The target was a PIN domain nuclease from a Candidatus Pacearchaeota archaeon: MGIGIGTQNRKLCLDTSALIELYTDNEDIVDIVEKRDEICVTPITIFEFGKRKLPLVIIEDINKDHITLTLGYPEIILGLKIFKELVKKGDLINDNDILIGAICIANNVPLLTLNKKHFKKLERFGLKLV

The starting binder was an antibody Fv: VH: EVQLVESGGGLVQPGGSLRLSCAASGFTSGNYYVHWVRQAPGKGLEWVARISIYSGKARYADSVKGRFTISADTSKNTAYLQMNSLRAEDTAVYYCSRDNIFRARRADVWGQGTLVTVSS VL: DIQMTQSPSSLSASVGDRVTITCRASQDIDYNLAWYQQKPGKAPKLLIYSASSLQSGVPSRFSGSRSGTDFTLTISSLQPEDFATYYCQQNYNYPPTFGQGTKVEIK

Structure prediction before any mutation:
Amino acid sequence: MGIGIGTQNRKLCLDTSALIELYTDNEDIVDIVEKRDEICVTPITIFEFGKRKLPLVIIEDINKDHITLTLGYPEIILGLKIFKELVKKGDLINDNDILIGAICIANNVPLLTLNKKHFKKLERFGLKLV
Amino acid sequence: EVQLVESGGGLVQPGGSLRLSCAASGFTSGNYYVHWVRQAPGKGLEWVARISIYSGKARYADSVKGRFTISADTSKNTAYLQMNSLRAEDTAVYYCSRDNIFRARRADVWGQGTLVTVSS
Amino acid sequence: DIQMTQSPSSLSASVGDRVTITCRASQDIDYNLAWYQQKPGKAPKLLIYSASSLQSGVPSRFSGSRSGTDFTLTISSLQPEDFATYYCQQNYNYPPTFGQGTKVEIK
């Protein structure tokens, strides 16, 4: 992994499953996270996590406390390319996972998830799983 | 702006107990650790314990394990260090500090410290 | 436990000098090293995190670098306010451990 070598910033992106485990202080997840320089989330991760019974001020603090990776036009186009290829192969996964994966690929940031089965289908598009 | 203020230090006999407080202001939420770090007079820094504010899980230095208990009361934005069976070697200035688990571990906010003297 | 060996234990330098402080880890700690400045009677102040990243509000004359298990704090042009004791800390594994400190005195 080239991220975090030398003066590089060692980033790691979390999906909702990993973020939940981080907040419950799961030792395996915490050990991985504590060794990185910056923890990223996606707008989709924030939305999914925020659907839990949490005050909005906590969601605002999550956004302030780490990097929220952008879901812009380049990430959307990459997500559409991935979607179309997965449809062709009969390997379609849900839209949110495609978008999370596309965001991570476009930003060259590895993903930490407990749902590796779904995201493994995105490795051939450049997704790095932890 | 987040500020941390320690209190509860003082003079205590060996074998005695003290409870230190670390009160946070200007910050009320998020997932972070509160650490206690101590510095004996004229000596370097030594990590003592930390607590995850969200989960309540704690870790301790071996030198204090079984004698010290770290806890938190999120309704009061305060962490505590209960120190029992105090020894002369526990004499130190005790600082609390905060790190945010979403950023590289760094203690970017520190309190002013509170002095604990263990002496007969 | 990971031991952090800091050198020198003290040094004297003039305003404007380039000052270098080193810290060696007893095992690989990746880039998980911080540098703190402490003035007498004050709490430590974070200068550098992740070996080389400058904390917000810290003057650019401070920098950090890594070569394997050897870490360096550099002050490119020493100022009168830089008189202090400097500590490295690894935060790779529990317990986090500090170097013994380097006292920087202005000639």

Binder residues are marked HC (heavy chain) or LC (light chain) and numbered sequentially along each chain; unmarked residues belong to the target. The site combined a hydrophobic patch (Leu22, Tyr23, Ile39) with acidic residues (Asp25, Glu34, Asp37, Asp61, Asp65). CDR-H3 covered the patch, while the light chain reached Arg10, Glu34, Lys35 and Asp37. All structures and outcomes were computed, with a prediction rather than an assay deciding each comparison. Each candidate was made from and compared with the template, the best design up to that point.

HC Tyr33→Ile/HC Ser52→Pro/LC Tyr31→His/LC Ser50→Asn came out far behind in the prediction. In the template, HC Tyr33 hydrogen-bonded to Glu34 and LC Ser50 to Asp37, while LC Tyr31 rested on Ile5 and HC Ser52 grazed Asp25. The candidate could not be placed reliably on the target, and no single replacement could be blamed.

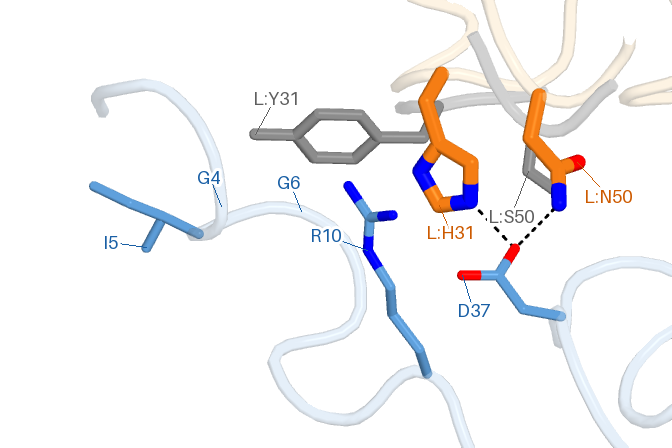
LC Tyr31→His/LC Ser50→Asn near Ile5, Arg10 and Asp37, with old side chains gray, new ones orange and target residues blue. Here and below, any dashes link polar atoms that lie close in one sampled model; the text counts only contacts that most of the models share.

HC Tyr54→Phe was predicted to be harmless but brought no gain, so the template stayed. Either ring at this CDR-H2 position lay against Tyr23, suggesting that the hydroxyl contributed little.

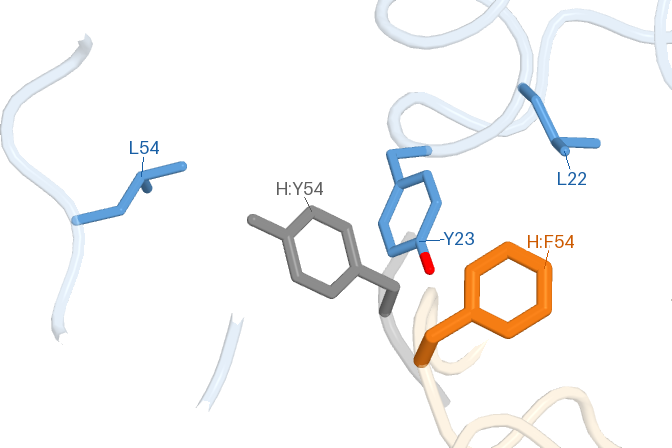
HC Tyr54→Phe beside Leu22, Tyr23 and Leu54.

With HC Arg105→His/LC Tyr31→His, predicted affinity fell. In CDR-H3, a salt bridge to Glu34 gave way to a hydrogen bond with its backbone, as might be expected of the shorter, mostly neutral histidine. In CDR-L1, packing on Ile5 was exchanged for faint contact with Gln8 and Arg10. Either loss could have mattered.

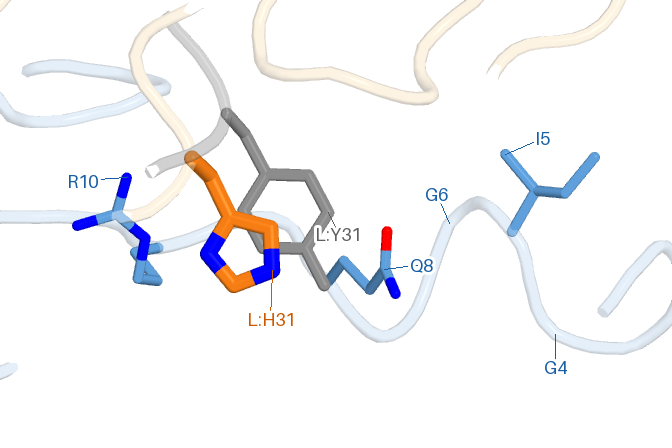
LC Tyr31→His near Ile5, Gln8 and Arg10.

HC Arg50→Tyr scored far below the template. The CDR-H2 arginine had formed a salt bridge with Asp25, and with tyrosine no dependable binding mode emerged. A bulky, neutral ring was probably a poor substitute for a positive charge facing this acidic surface.

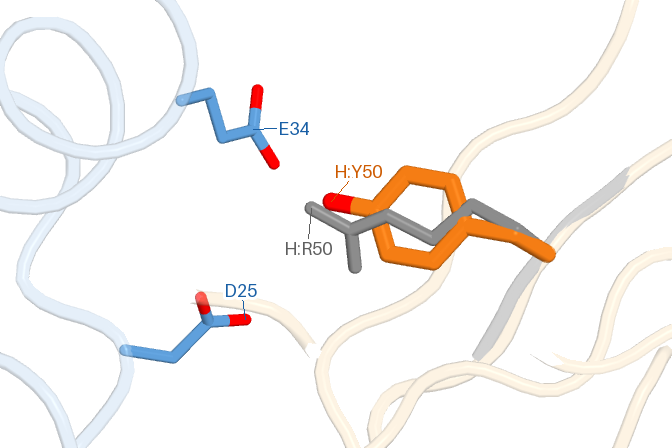
HC Arg50→Tyr laid onto the earlier design's pose, with Asp25 and Glu34.

HC Asn100→Val/HC Phe102→Met, both in CDR-H3, was predicted to be harmful. Valine still touched Asp65 but could not keep the hydrogen bond. Methionine retained Leu22, Ile39 and His66 and reached Leu19, but lost the phenylalanine's contacts with Tyr23 and Asp65 and its backbone pairing with Ile39. Backbone hydrogen bonds from HC Ala104 to Asp37 and LC Tyr92 to Lys35 also disappeared, suggesting a looser fit.

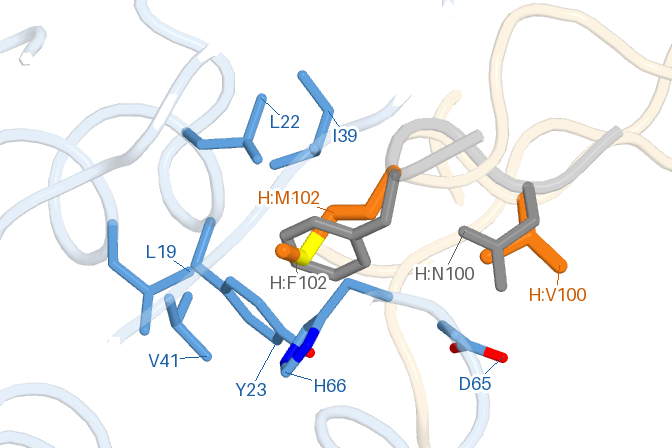
HC Asn100→Val/HC Phe102→Met among Leu19, Leu22, Tyr23, Ile39, Asp65 and His66.

The modelled interface deteriorated sharply with HC Tyr33→Gly. The CDR-H1 tyrosine had both packed against Glu34 and hydrogen-bonded to it, and without it the binder's position became uncertain. Glycine presumably left a gap and may also have loosened the loop.

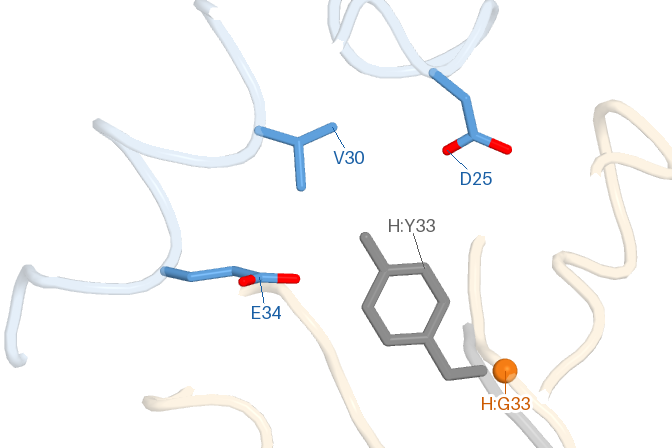
HC Tyr33→Gly near Asp25, Val30 and Glu34.

HC Phe27→Tyr/HC Tyr33→Phe/HC Ser55→Ala/LC Tyr31→Phe scored about level with the template and was not kept. HC Phe33 left Glu34 for Val30, and HC Ala55 sat on Thr24 and Asp25 as the serine had. HC Tyr27 newly grazed Lys64, while LC Phe31 traded Ile5 for faint contacts nearby. Elsewhere, HC Ser52 gained a hydrogen bond to Asp25 and HC Tyr54 reached Ile58, but HC Ala104 lost its backbone bond to Asp37. The ring at HC 33 therefore seemed more important than its hydroxyl, although gains may have masked losses.

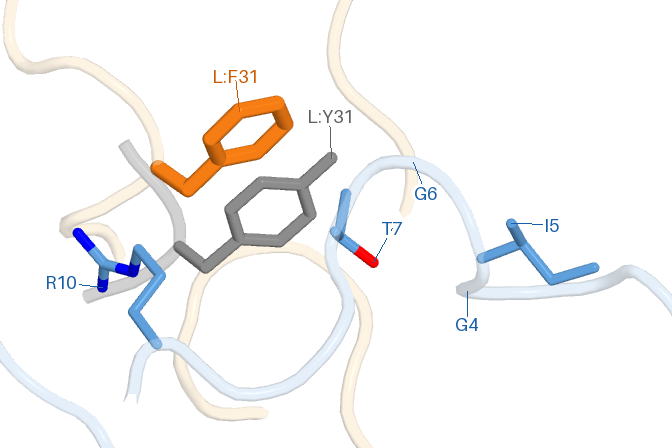
LC Tyr31→Phe near Ile5, Gly6, Thr7 and Arg10.

Predicted affinity fell steeply with HC Ser29→Leu/HC Phe102→Tyr/HC Ala104→Leu/LC Tyr31→Ile. The original residues had engaged Asp61, the hydrophobic patch, Asp37 and Ile5, respectively, and the candidate gave no trustworthy complex. The enlarged CDR-H3 side chains may have crowded the patch, but their effect was not isolated.

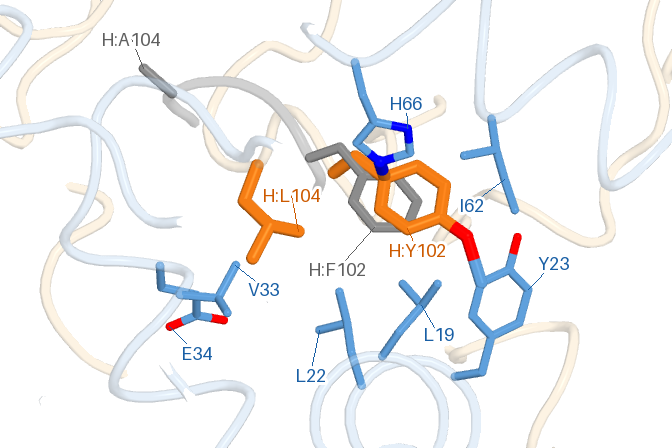
HC Phe102→Tyr/HC Ala104→Leu with Leu19, Leu22, Tyr23, Val33 and Glu34.

HC Tyr54→Leu/LC Tyr31→Leu/LC Asn32→Trp/LC Tyr92→Glu came out far behind in the prediction. The three tyrosines had rested on Tyr23, Ile5 and Lys35, and LC Asn32 had hydrogen-bonded to Arg10 and the Glu34 backbone. No reliable placement remained. Tryptophan may have been too large for that polar position, though the lost rings could equally have been responsible.

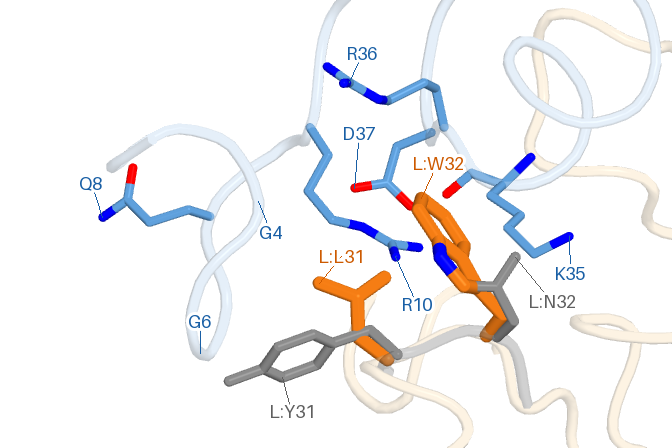
LC Tyr31→Leu/LC Asn32→Trp laid onto the earlier design's pose, with Arg10, Lys35, Arg36 and Asp37.

HC Ser29→Asn left predicted affinity about unchanged and was not adopted. The CDR-H1 hydrogen bond to Asp61 dwindled to a slight touch, perhaps offset by a new one from HC Arg106 to the Asp37 backbone.

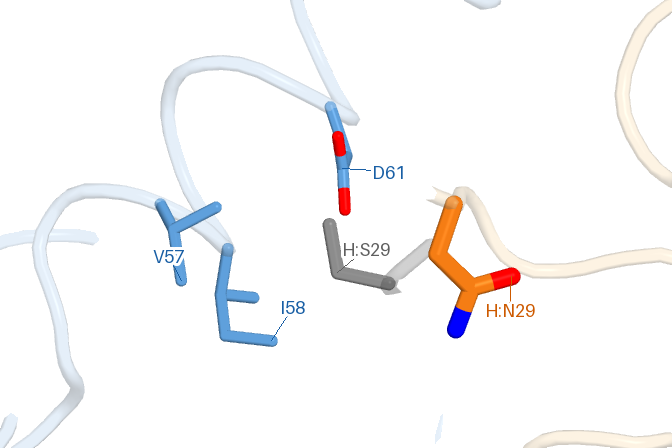
HC Ser29→Asn beside Val57, Ile58 and Asp61.

HC Arg59→Val scored below the template. This CDR-H2 arginine had only brushed Glu27, and valine made no lasting contact. The contacts did not explain the drop; longer-range attraction to the acidic surface may have been lost.

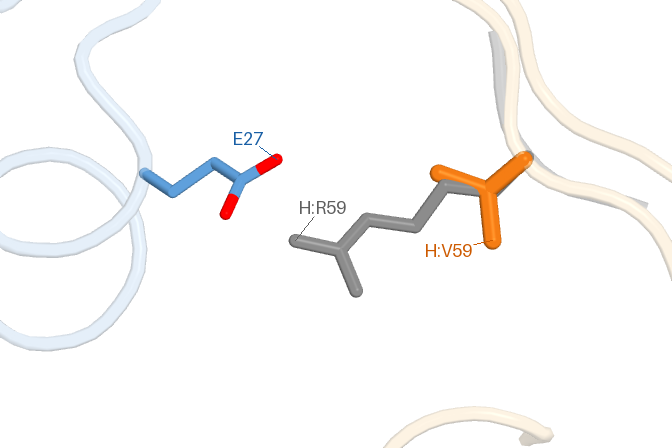
HC Arg59→Val near Glu27.

With HC Ile101→Arg, predicted affinity rose markedly, and the candidate became the template. The CDR-H3 isoleucine had leaned on Leu22, whereas arginine formed salt bridges with both Asp25 and Glu34. A positive charge between two carboxylates was the likely source of the gain. Hydrogen bonds also appeared from HC Ser29 to Lys64 and HC Ser52 to Asp25, and HC Tyr54 met Ile58.

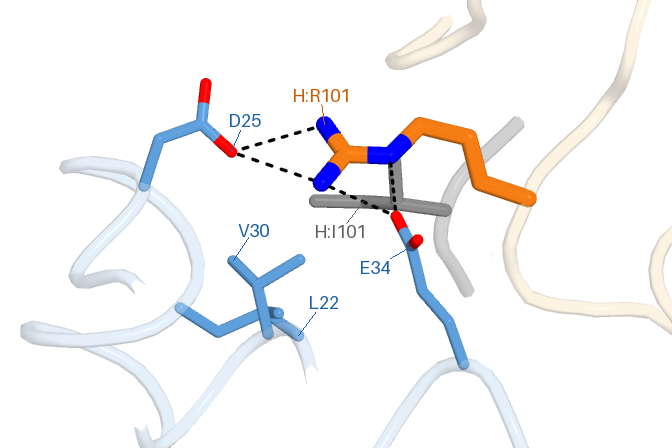
HC Ile101→Arg with Leu22, Asp25, Val30 and Glu34.

LC Ser52→Thr made no appreciable difference to the prediction and was not retained. The CDR-L2 serine had scarcely reached Thr7, and threonine had no consistent partner, as suited a peripheral position. Separately, HC Arg103 came to rest on Asp65.

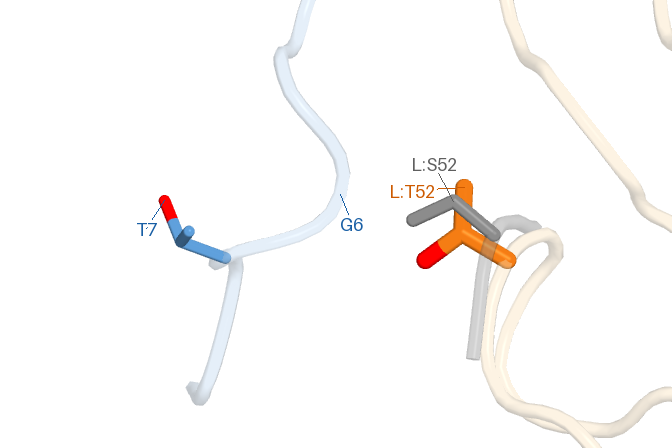
LC Ser52→Thr near Gly6 and Thr7.

HC Asn31→Ser/HC Asp99→Gln/HC Arg101→Phe/HC Ala104→Pro came out ahead in the prediction and was carried forward. The binder shifted on the target. Where HC Asn31 had touched Tyr23 and bonded through its backbone to Asp65, serine hydrogen-bonded to Tyr23 and Asp61. HC Gln99 hydrogen-bonded to Glu34, replacing an acid that had no stable contact. HC Phe101 gave up both salt bridges to lie on Leu22 and Tyr23, and HC Pro104 exchanged the backbone bond with Asp37 for packing against Glu34 and Ile39. In the new pose, HC Arg50 and HC Ser52 engaged Asp25, HC Ser29 switched from Lys64 to Asp61, and HC Tyr33 lost Glu34. Fuller coverage of the patch and removal of a negative charge may have outweighed the losses, but no single replacement could be credited.

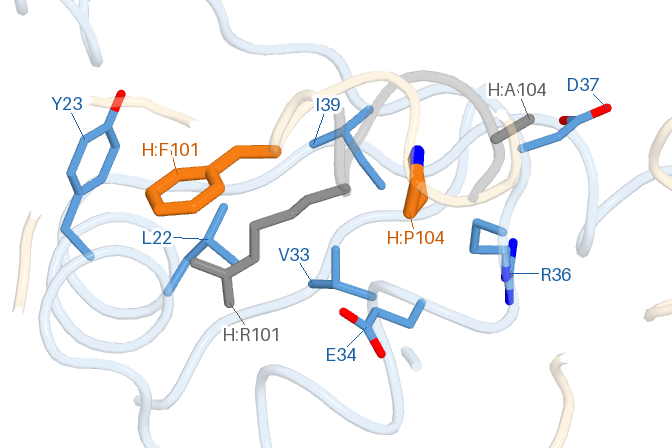
HC Arg101→Phe/HC Ala104→Pro with Leu22, Tyr23, Glu34, Asp37 and Ile39, the old binder laid onto the new pose.

HC Ser52→Asp/HC Pro104→Ile was predicted to be very harmful. The serine had lain against Asp25 and the proline against Glu34 and Ile39, and the candidate could not be positioned with confidence. Aspartate may have been repelled by Asp25, or isoleucine may have distorted CDR-H3.

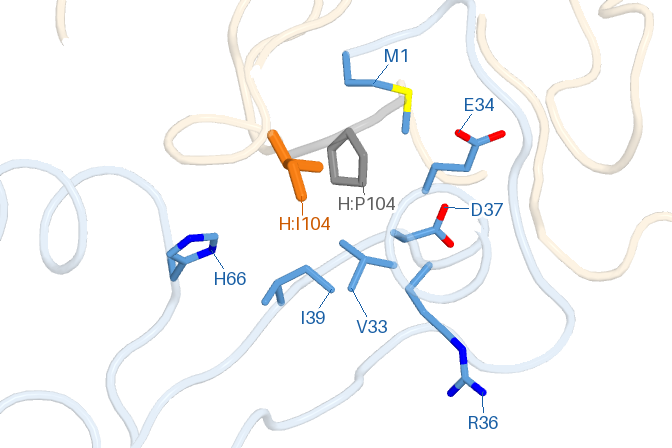
HC Pro104→Ile near Val33, Glu34, Asp37 and Ile39.

The modelled interface improved with HC Gly30→Leu/HC Asn100→Glu, and both replacements were kept. The CDR-H1 glycine had only skimmed Ile58 and Asp61, whereas leucine nestled against Pro55, Val57 and Ile58 and hydrogen-bonded through its backbone to Asp61. Neither residue at HC 100 made a lasting contact, so the added hydrophobic packing was the likelier, though unproven, cause. HC Arg50 gained a salt bridge to Glu34, while HC Arg105 lost contact with Arg36 and HC Arg106 its bond to Asp37.

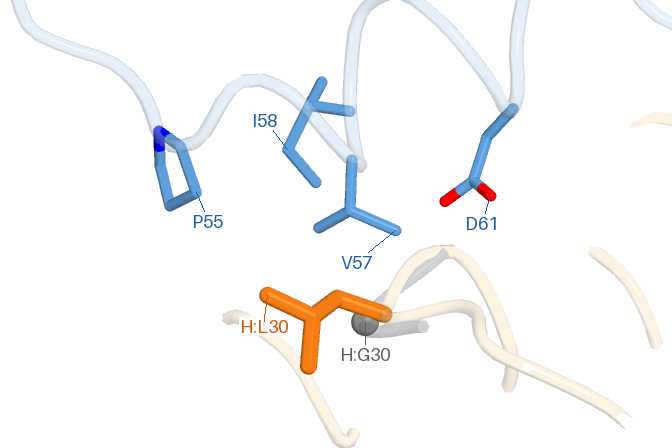
HC Gly30→Leu against Pro55, Val57, Ile58 and Asp61.

This last candidate was the best overall, scoring far above the start with a confidently predicted interface. It carried HC Gly30→Leu/HC Asn31→Ser/HC Asp99→Gln/HC Asn100→Glu/HC Ile101→Phe/HC Ala104→Pro, and its sequence was: VH: EVQLVESGGGLVQPGGSLRLSCAASGFTSLSYYVHWVRQAPGKGLEWVARISIYSGKARYADSVKGRFTISADTSKNTAYLQMNSLRAEDTAVYYCSRQEFFRPRRADVWGQGTLVTVSS VL: DIQMTQSPSSLSASVGDRVTITCRASQDIDYNLAWYQQKPGKAPKLLIYSASSLQSGVPSRFSGSRSGTDFTLTISSLQPEDFATYYCQQNYNYPPTFGQGTKVEIK

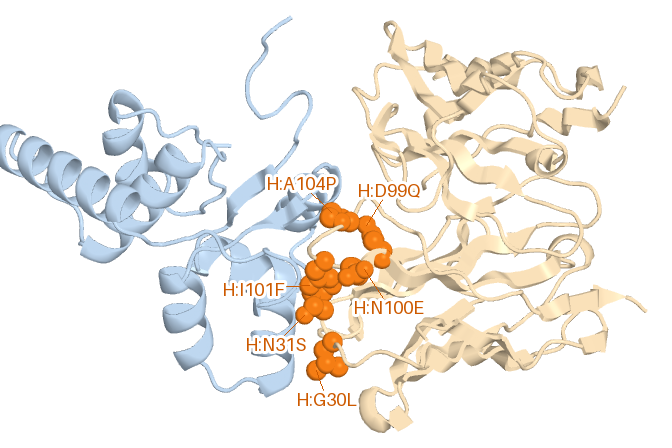
The whole final complex, with the target pale blue, the binder pale orange and side chains that differ from the start as orange spheres.

Overall, the predictions favored a hydrophobic core with polar and basic residues around it. Phenylalanines at HC 101 and HC 102, proline at HC 104 and an aromatic ring at HC 54 covered Leu22, Tyr23 and Ile39, and leucine at HC 30 extended the packing to Pro55, Val57 and Ile58. Arginine at HC 101 offered an alternative by pairing with Asp25 and Glu34. Facing the acidic residues, the predictions favored arginine at HC 50, HC 59 and probably HC 105, a ring at HC 33, and neutral hydrogen-bonding side chains at HC 31 and HC 99. The light chain kept its original residues, with LC Asp30, LC Ser50, LC Tyr92 and LC Tyr94 holding Arg10, Asp37, Lys35 and Glu34. Tyrosine at HC 50, valine at HC 59 and glycine at HC 33 were each disfavored. On the weaker evidence of combined replacements, so were an acid at HC 52, methionine or tyrosine at HC 102, and bulky side chains at HC 104 or LC 32.